Student: The target is an archaeal elongation factor 1-beta: MGRVLVTLKILPDGVESNLDELTEKLKNLDVGKFNSIEKEPIAFGLVALKPSYVVEDSGGVSDLLEEKAREIAGVKAAEVVDATLV
The starting binder is a nanobody: QVQLQESGGGLVQAGGSLRLSCAASGSTSGIFVMGWYRQAPGKEREFVAAIFDDGETNYADSVKGRFTISRDNAKNTVYLQMNSLKPEDTAVYYCAVLKVDNGPHFYWGQGTQVTVSS

The predicted pose of the binder on its target:
């Protein structure tokens, strides 16, 4: 049974969003095991968050991660941007 | 699918003022951020100012206190009031929009020239 390192790209809903609070919520998603999180400046002063998680290689797990991330207050958008067998 | 039309550029003396406008048309639902970038000859395009759908604003340090961004949601139009202009503000100013509808989509205008003479 293989494992996958999935990375999301999270767009906050503003420049003054509490990125530390959002980071803590992203670390505590109930999907797989949190691995790391990086900040990526994008545009307009917005900073995207890129959390990664180790998950079982099963269908639909990436969609579940996106869905759970989108439910967090302060998230404008969430999408998977990388998935690598580990 | 979003078209952006800038206006209000021109030639002005140092210390003067200009007001830029940018009207968005087309598929304008889901516009999250409207703002301005600028590019001087031989330089990289740089952020100037942004206004979010909730009214939050953000400014580059080089323009804080001199430039003011505002938005008329009924007209899908963003404005940049530029006061106390300096020769260093000379650039092509680009309207930019971030729309979110299944992911982020960026749209750019054609640009309007601002020239500040000493």
């Amino acid at each position: 049974m293989g494992r996958v390192l999935v990375t999301l790209k999270i767009l906050p809903d503003g420049v003054e969003s509490n990125l530390d609070e959002l980071t803590e919520k992203l670390k505590n998603l109930d999907v797989g095991k949190f691995n790391s999180i990086e900040k990526e400046p994008i545009a307009f002063g917005l900073v995207a968050l890129k959390p990664s998680y180790v998950v079982e290689d099963s269908g639909g797990v990436s969609d579940l991660l996106e869905e759970k991330a989108r439910e967090i207050a302060g998230v404008k958008a969430a999408e998977v941007v990388d998935a690598t067998l580990v | 699918q979003v078209q952006l039309q800038e206006s209000g550029g021109g030639l002005v003396q140092a210390g003067g003022s200009l007001r830029l406008s940018c009207a968005a048309s087309g598929s304008t639902s889901g516009i999250f951020v409207m703002g301005w970038y600028r590019q001087a000859p031989g330089k990289e395009r740089e952020f100037v100012a942004a206004i979010f759908d909730d009214g939050e604003t953000n400014y580059a340090d080089s323009v804080k206190g001199r430039f003011t961004i505002s938005r008329d949601n009924a007209k899908n139009t963003v404005y940049l009031q530029m006061n106390s202009l300096k020769p260093e503000d000379t650039a092509v100013y680009y309207c930019a929009v971030l729309k979110v509808d299944n992911g982020p989509h960026f749209y750019w205008g054609q640009g309007t020239q601002v020239t500040v003479s000493s």
How does it sit?

Tutor: The structures and outcomes here are computed rather than measured, with each effect judged by comparing predicted interfaces. Numbering runs sequentially along each chain, without an antibody scheme.

Target loop residue F44 is surrounded by binder V33, Y37, F47, A50, A96, L98 and F106, and binder Y37 and N58 hydrogen-bond to its backbone. In the binder's CDR1, F32 lies against target L11, D13, L46 and K76. In CDR2, F52 covers target G14, V15 and L46, D53 forms a salt bridge with target K76, and E56 sits near the similarly charged target E16.

Student: What do the binder substitutions H105->R and F106->L do?

Tutor: The variant ranks better and becomes the parent sequence. In CDR3, leucine keeps phenylalanine's contacts with target A43 and F44, while neither residue at 105 has a stable partner here. Binder L98 gains target I42 and binder V100 gains target K76 and A77, though binder N58 loses its packing and hydrogen bond. The smaller leucine may let CDR3 settle closer.

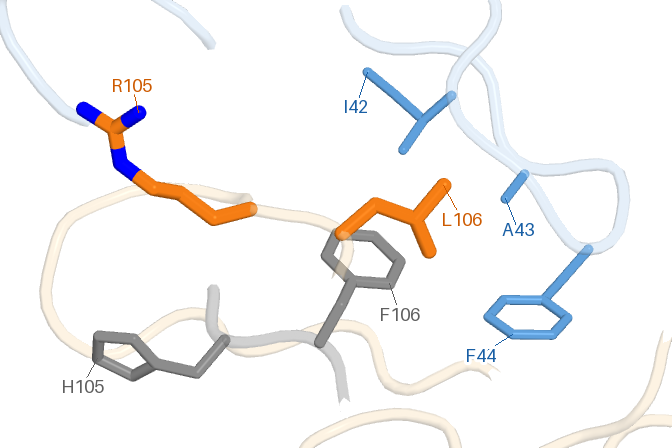
H105->R and F106->L near target I42, A43 and F44, with old side chains gray, new ones orange and target residues blue. These views use one predicted model apiece and draw its polar contacts as dashes; the discussion ignores those that don't recur across predictions.

Student: How about G35->R with D53->E?

Tutor: It ranks far worse, so the parent sequence stays. The variant cannot be placed reliably, leaving no new contacts to read. In the parent, G35 in CDR1 grazes target F44 and D53 pairs with target K76. Arginine may crowd the F44 pocket, but the longer acid could also contribute.

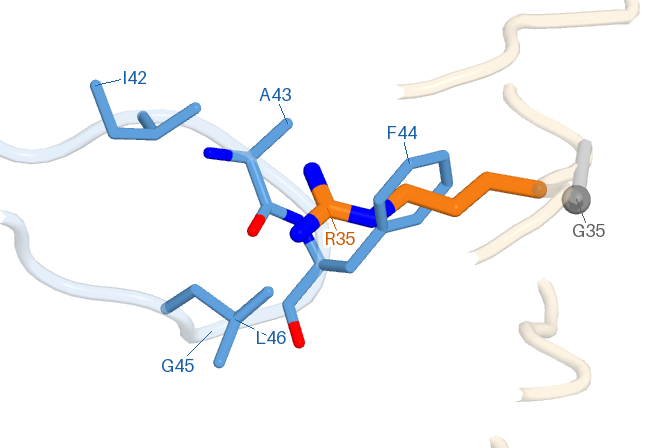
G35->R laid onto the earlier design's pose, near target A43, F44 and L46.

Student: And L98->R with G103->A?

Tutor: The modelled interaction gets much weaker, and both are dropped. Binder L98 lies against target L11, I42 and F44; arginine keeps only F44 and brings its charge near target K9, which probably repels it. Position 103 loses its backbone hydrogen bond to target E79, and binder P104 leaves target K9 and L11. New CDR2 contacts apparently cannot compensate.

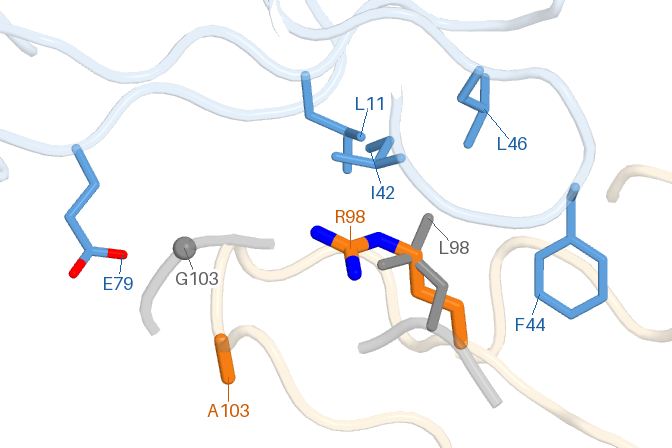
L98->R and G103->A with target L11, I42, F44 and E79.

Student: What happens with N102->T and L106->N?

Tutor: They are predicted to weaken binding greatly and are not kept. Position 102 only brushes target E79 either way. At 106, leucine's packing against target A43 and F44 shrinks to a faint touch on A43, suggesting that a polar amide suits this nonpolar patch poorly.

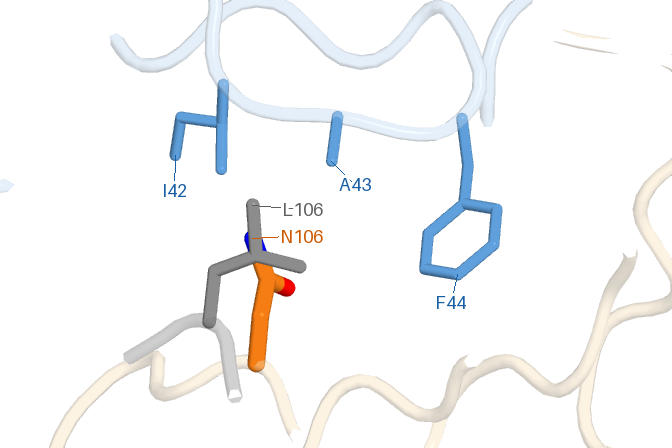
L106->N beside target I42, A43 and F44.

Student: What about V33->I and G35->S?

Tutor: This variant ranks far worse and is discarded. Both original CDR1 residues border target F44, but the variant has no dependable predicted placement. Each substitution adds a little bulk, so the pocket may have little room to spare.

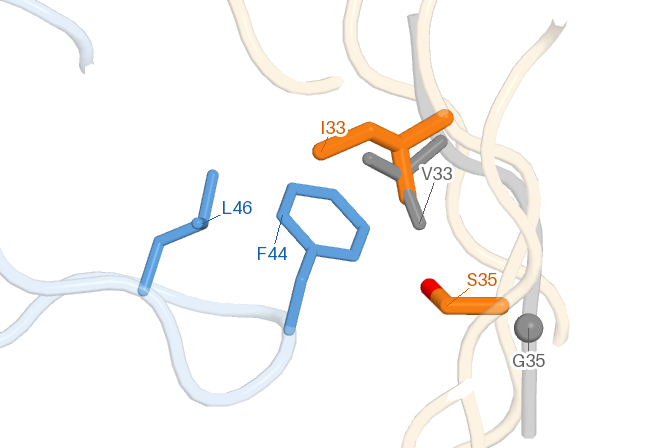
V33->I and G35->S with target F44 and L46.

Student: How do E56->R and N58->Y fare?

Tutor: They are predicted to strengthen binding, and both enter the parent sequence. In CDR2, E56 has no lasting contact in the previous parent, whereas arginine hydrogen-bonds to the backbone of target D13. Position 58 trades a glancing touch on target F44 for a ring resting on target V15. A positive charge plausibly suits this loop, which carries the acidic D13 and E16, though either substitution could supply the gain.

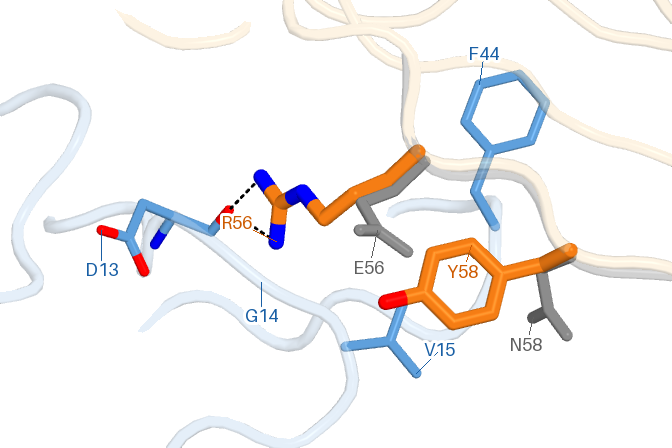
E56->R and N58->Y near target D13, G14, V15 and F44.

Student: And F52->I with L106->Y?

Tutor: The pair ranks far worse, leaving the parent sequence unchanged. Binder F52 covers target V15 and L46, while isoleucine merely skims target D13 and G14. Tyrosine at 106 adds target I42 and a hydrogen bond to the backbone of target A43, but binder F32 loses target L46 and binder L98 loses I42. The lost packing seems to outweigh the additions.

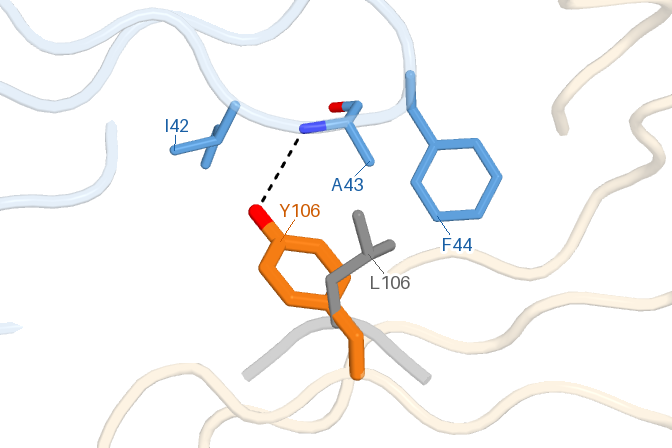
L106->Y with target I42, A43 and F44.

Student: What comes of G35->A and N102->D?

Tutor: The modelled interaction gets weaker, so neither stays. Alanine meets target F44 more fully than glycine does, but binder A96 loses contact with that residue and binder Y37 loses its hydrogen bond to it. Even a methyl group may nudge F44 out of place. Position 102 still only grazes target E79, now with a like charge.

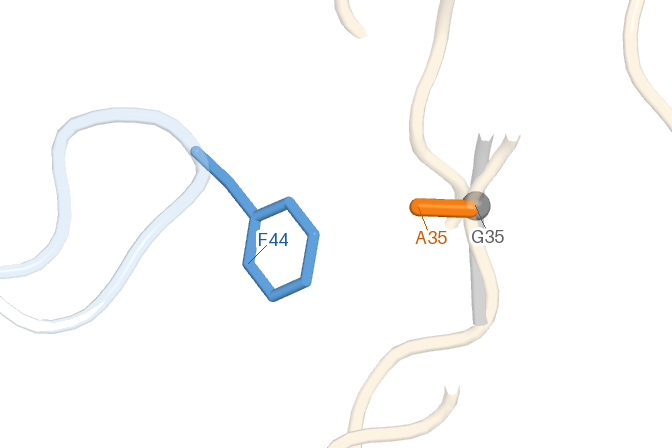
G35->A beside target F44.

Student: What about F32->G and D53->H?

Tutor: Predicted binding weakens sharply, and the variant is set aside. Glycine gives up the ring's contacts with target L11, D13, L46 and K76, and histidine gives up the salt bridge to K76. CDR3 picks up other contacts, apparently too little to replace these.

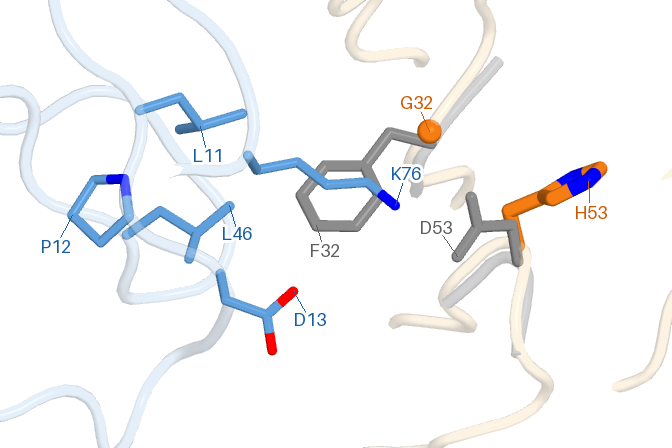
F32->G and D53->H with target L11, D13, L46 and K76.

Student: And F32->E with A96->V?

Tutor: It ranks far worse and is not carried forward. Glutamate forms a salt bridge with target K76, but binder D53 loses its own, and the ring's contacts with target L11, D13 and L46 vanish. That looks like surrendering packing merely to change the lysine's partner. Position 96 touches target F44 either way, so its contacts reveal little about valine's share.

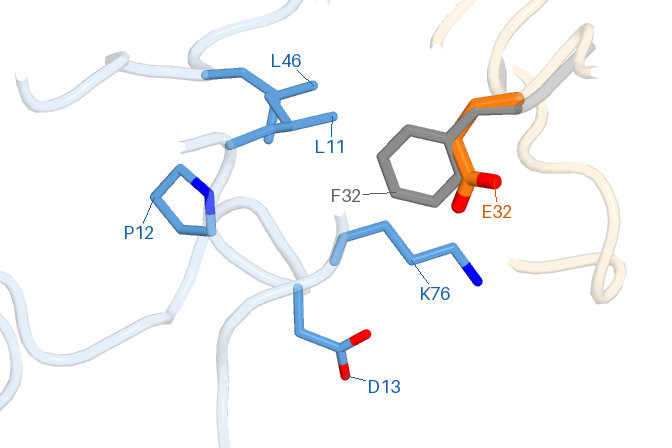
F32->E near target L11, D13, L46 and K76.

Student: How does R56->D with R105->Y compare?

Tutor: It ranks worse, so both arginines remain. Aspartate loses the hydrogen bond to the backbone of target D13 and returns an acid to that acidic neighbourhood. In the current parent sequence, R105 forms a salt bridge with target E79, while tyrosine finds no regular partner. Either loss could matter.

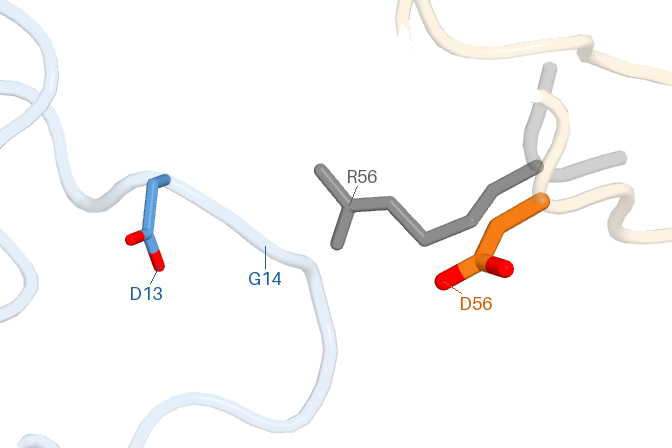
R56->D beside target D13 and G14.

Student: What if F32->E comes with R105->V?

Tutor: The modelled interaction becomes far weaker, and the parent sequence stands. Glutamate again takes target K76 from binder D53 and abandons the ring's other contacts, while valine loses the bridge to target E79. The recurring pattern casts suspicion on F32->E, although neither variant isolates it.

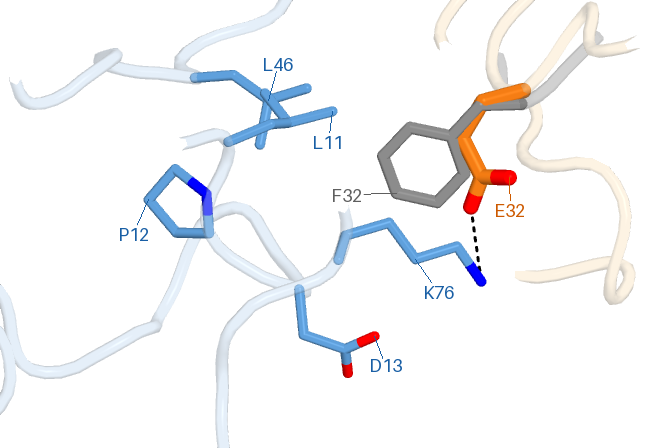
F32->E with target L11, P12, D13, L46 and K76.

Student: What is the effect of D53->N and L106->T?

Tutor: The variant ranks worse, and neither substitution is kept. With uncharged asparagine at 53, the salt bridge to target K76 fades to a light touch. The shorter, more polar threonine only just reaches target A43, where leucine sits snugly. Both losses plausibly contribute.

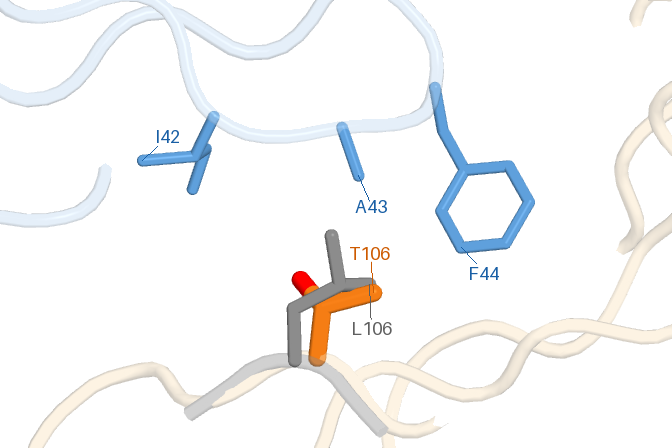
L106->T beside target I42, A43 and F44.

Student: And Y58->I with L106->W?

Tutor: These rank far worse and are dropped. Isoleucine still reaches target V15, but binder F52 no longer does. Position 106 shifts from target A43 to I42, while binder L98 loses I42 and binder F32 loses target L46. Those last losses echo the variant with tyrosine at 106, suggesting that a large ring there displaces its neighbours.

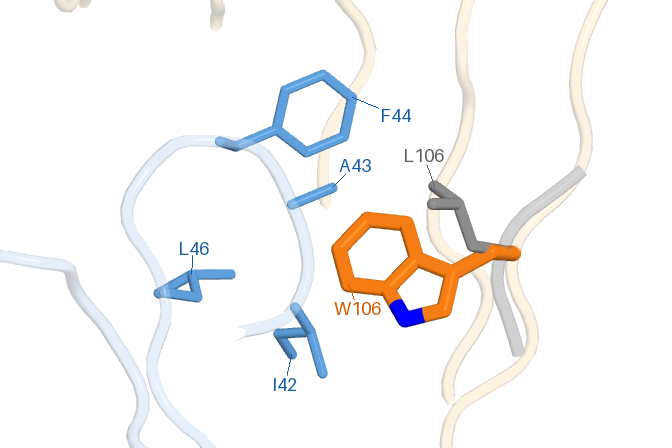
L106->W near target I42, A43, F44 and L46.

Student: What do L98->R and N102->D do?

Tutor: They are predicted to weaken binding substantially, and neither is retained. Arginine keeps leucine's contacts with target I42 and F44 but again sits near target K9, and binder P104 again leaves K9 and L11. Position 102 loses its faint touch on target E79. Repulsion from K9 would fit both variants carrying L98->R.

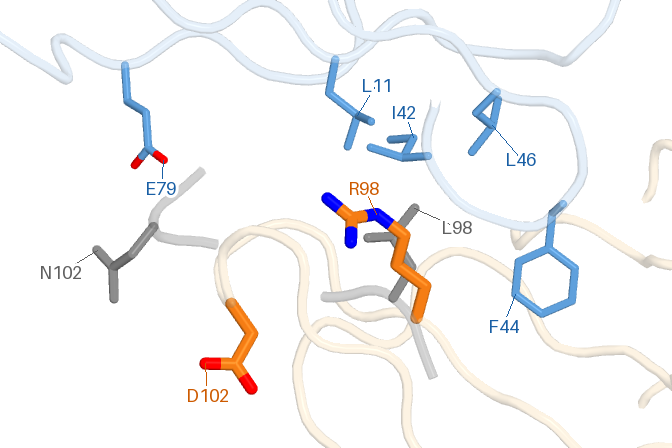
L98->R and N102->D with target L11, I42, F44 and E79.

Student: How about N102->G and P104->I?

Tutor: The modelled interaction gets stronger, making this the parent sequence. Isoleucine keeps proline's contacts with target K9 and L11 and extends to target A77 and E79. Its backbone also hydrogen-bonds to E79, plausibly through the amide hydrogen that proline lacks. Glycine gives up only a marginal touch on E79 and may help CDR3 turn, so the credit cannot be divided.

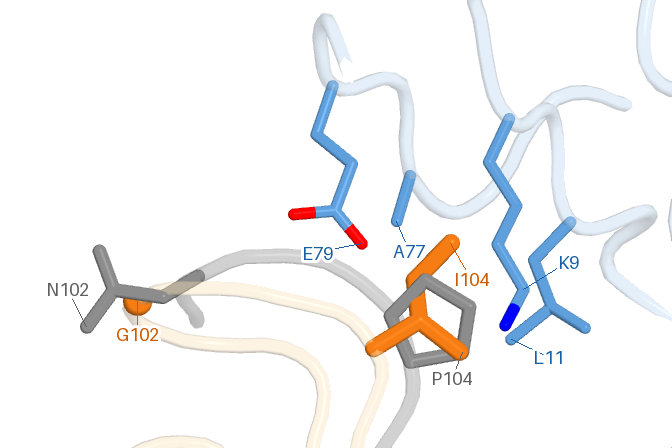
N102->G and P104->I near target K9, L11, A77 and E79.

Student: And F32->Y with L98->F?

Tutor: The variant ranks far worse and is not adopted. Tyrosine hydrogen-bonds to target D13 and the backbones of P12 and G14, but stops packing against D13 and L46. Phenylalanine at 98 adds target L11 and L46, and binder R56 swaps its backbone hydrogen bond for a salt bridge with D13. These contacts do not explain so large a drop.

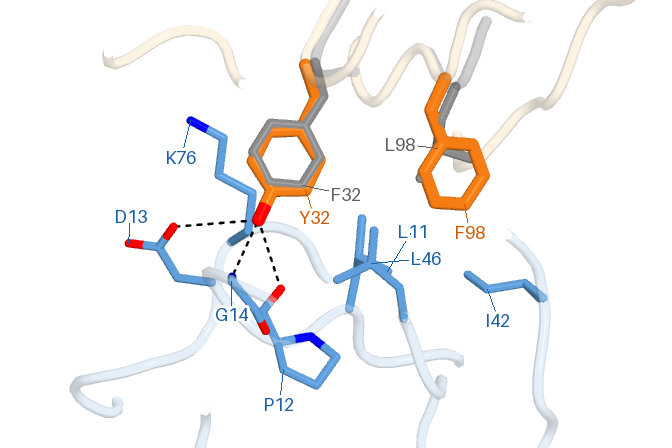
F32->Y and L98->F with target L11, P12, D13, G14 and L46.

Student: Which design is best overall?

Tutor: The one carrying E56->R, N58->Y, N102->G, P104->I, H105->R and F106->L ranks far better than the start and has a confidently predicted interface: QVQLQESGGGLVQAGGSLRLSCAASGSTSGIFVMGWYRQAPGKEREFVAAIFDDGRTYYADSVKGRFTISRDNAKNTVYLQMNSLKPEDTAVYYCAVLKVDGGIRLYWGQGTQVTVSS

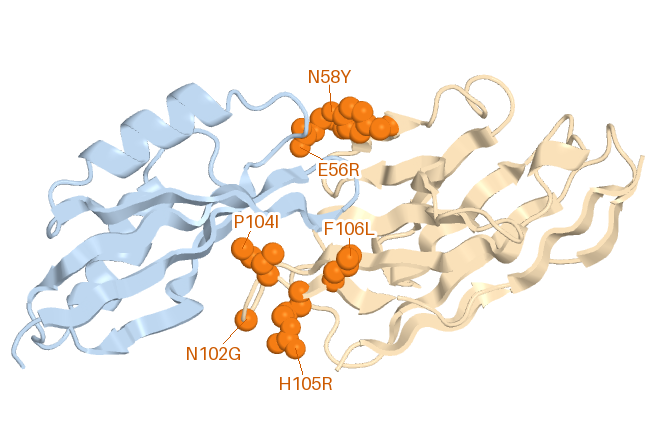
The whole final complex, with the target pale blue, the binder pale orange and side chains that differ from the start as orange spheres.

Student: So what does this target want from a binder?

Tutor: The predictions favor a snug nonpolar pocket for target F44, built from binder V33, Y37, F47, A50, A96 and L98, with G35 leaving room. Alongside it, they favor phenylalanines at binder 32 and 52 over the patch around target L46, and binder D53 paired with target K76. Binder R56 and Y58 appear to suit the loop bearing target D13 and V15. In CDR3, aliphatic side chains fare best: V100 by target K76 and A77, I104 across the strands with its backbone bonded to target E79, and L106 on target A43.

Because the substitutions come in pairs, each preference is an inference. With that caution, the predictions argue against added bulk at binder 33 and 35, arginine at 98 near target K9, an acid at 56, replacing F32 or D53, and either small polar residues or large rings at 106.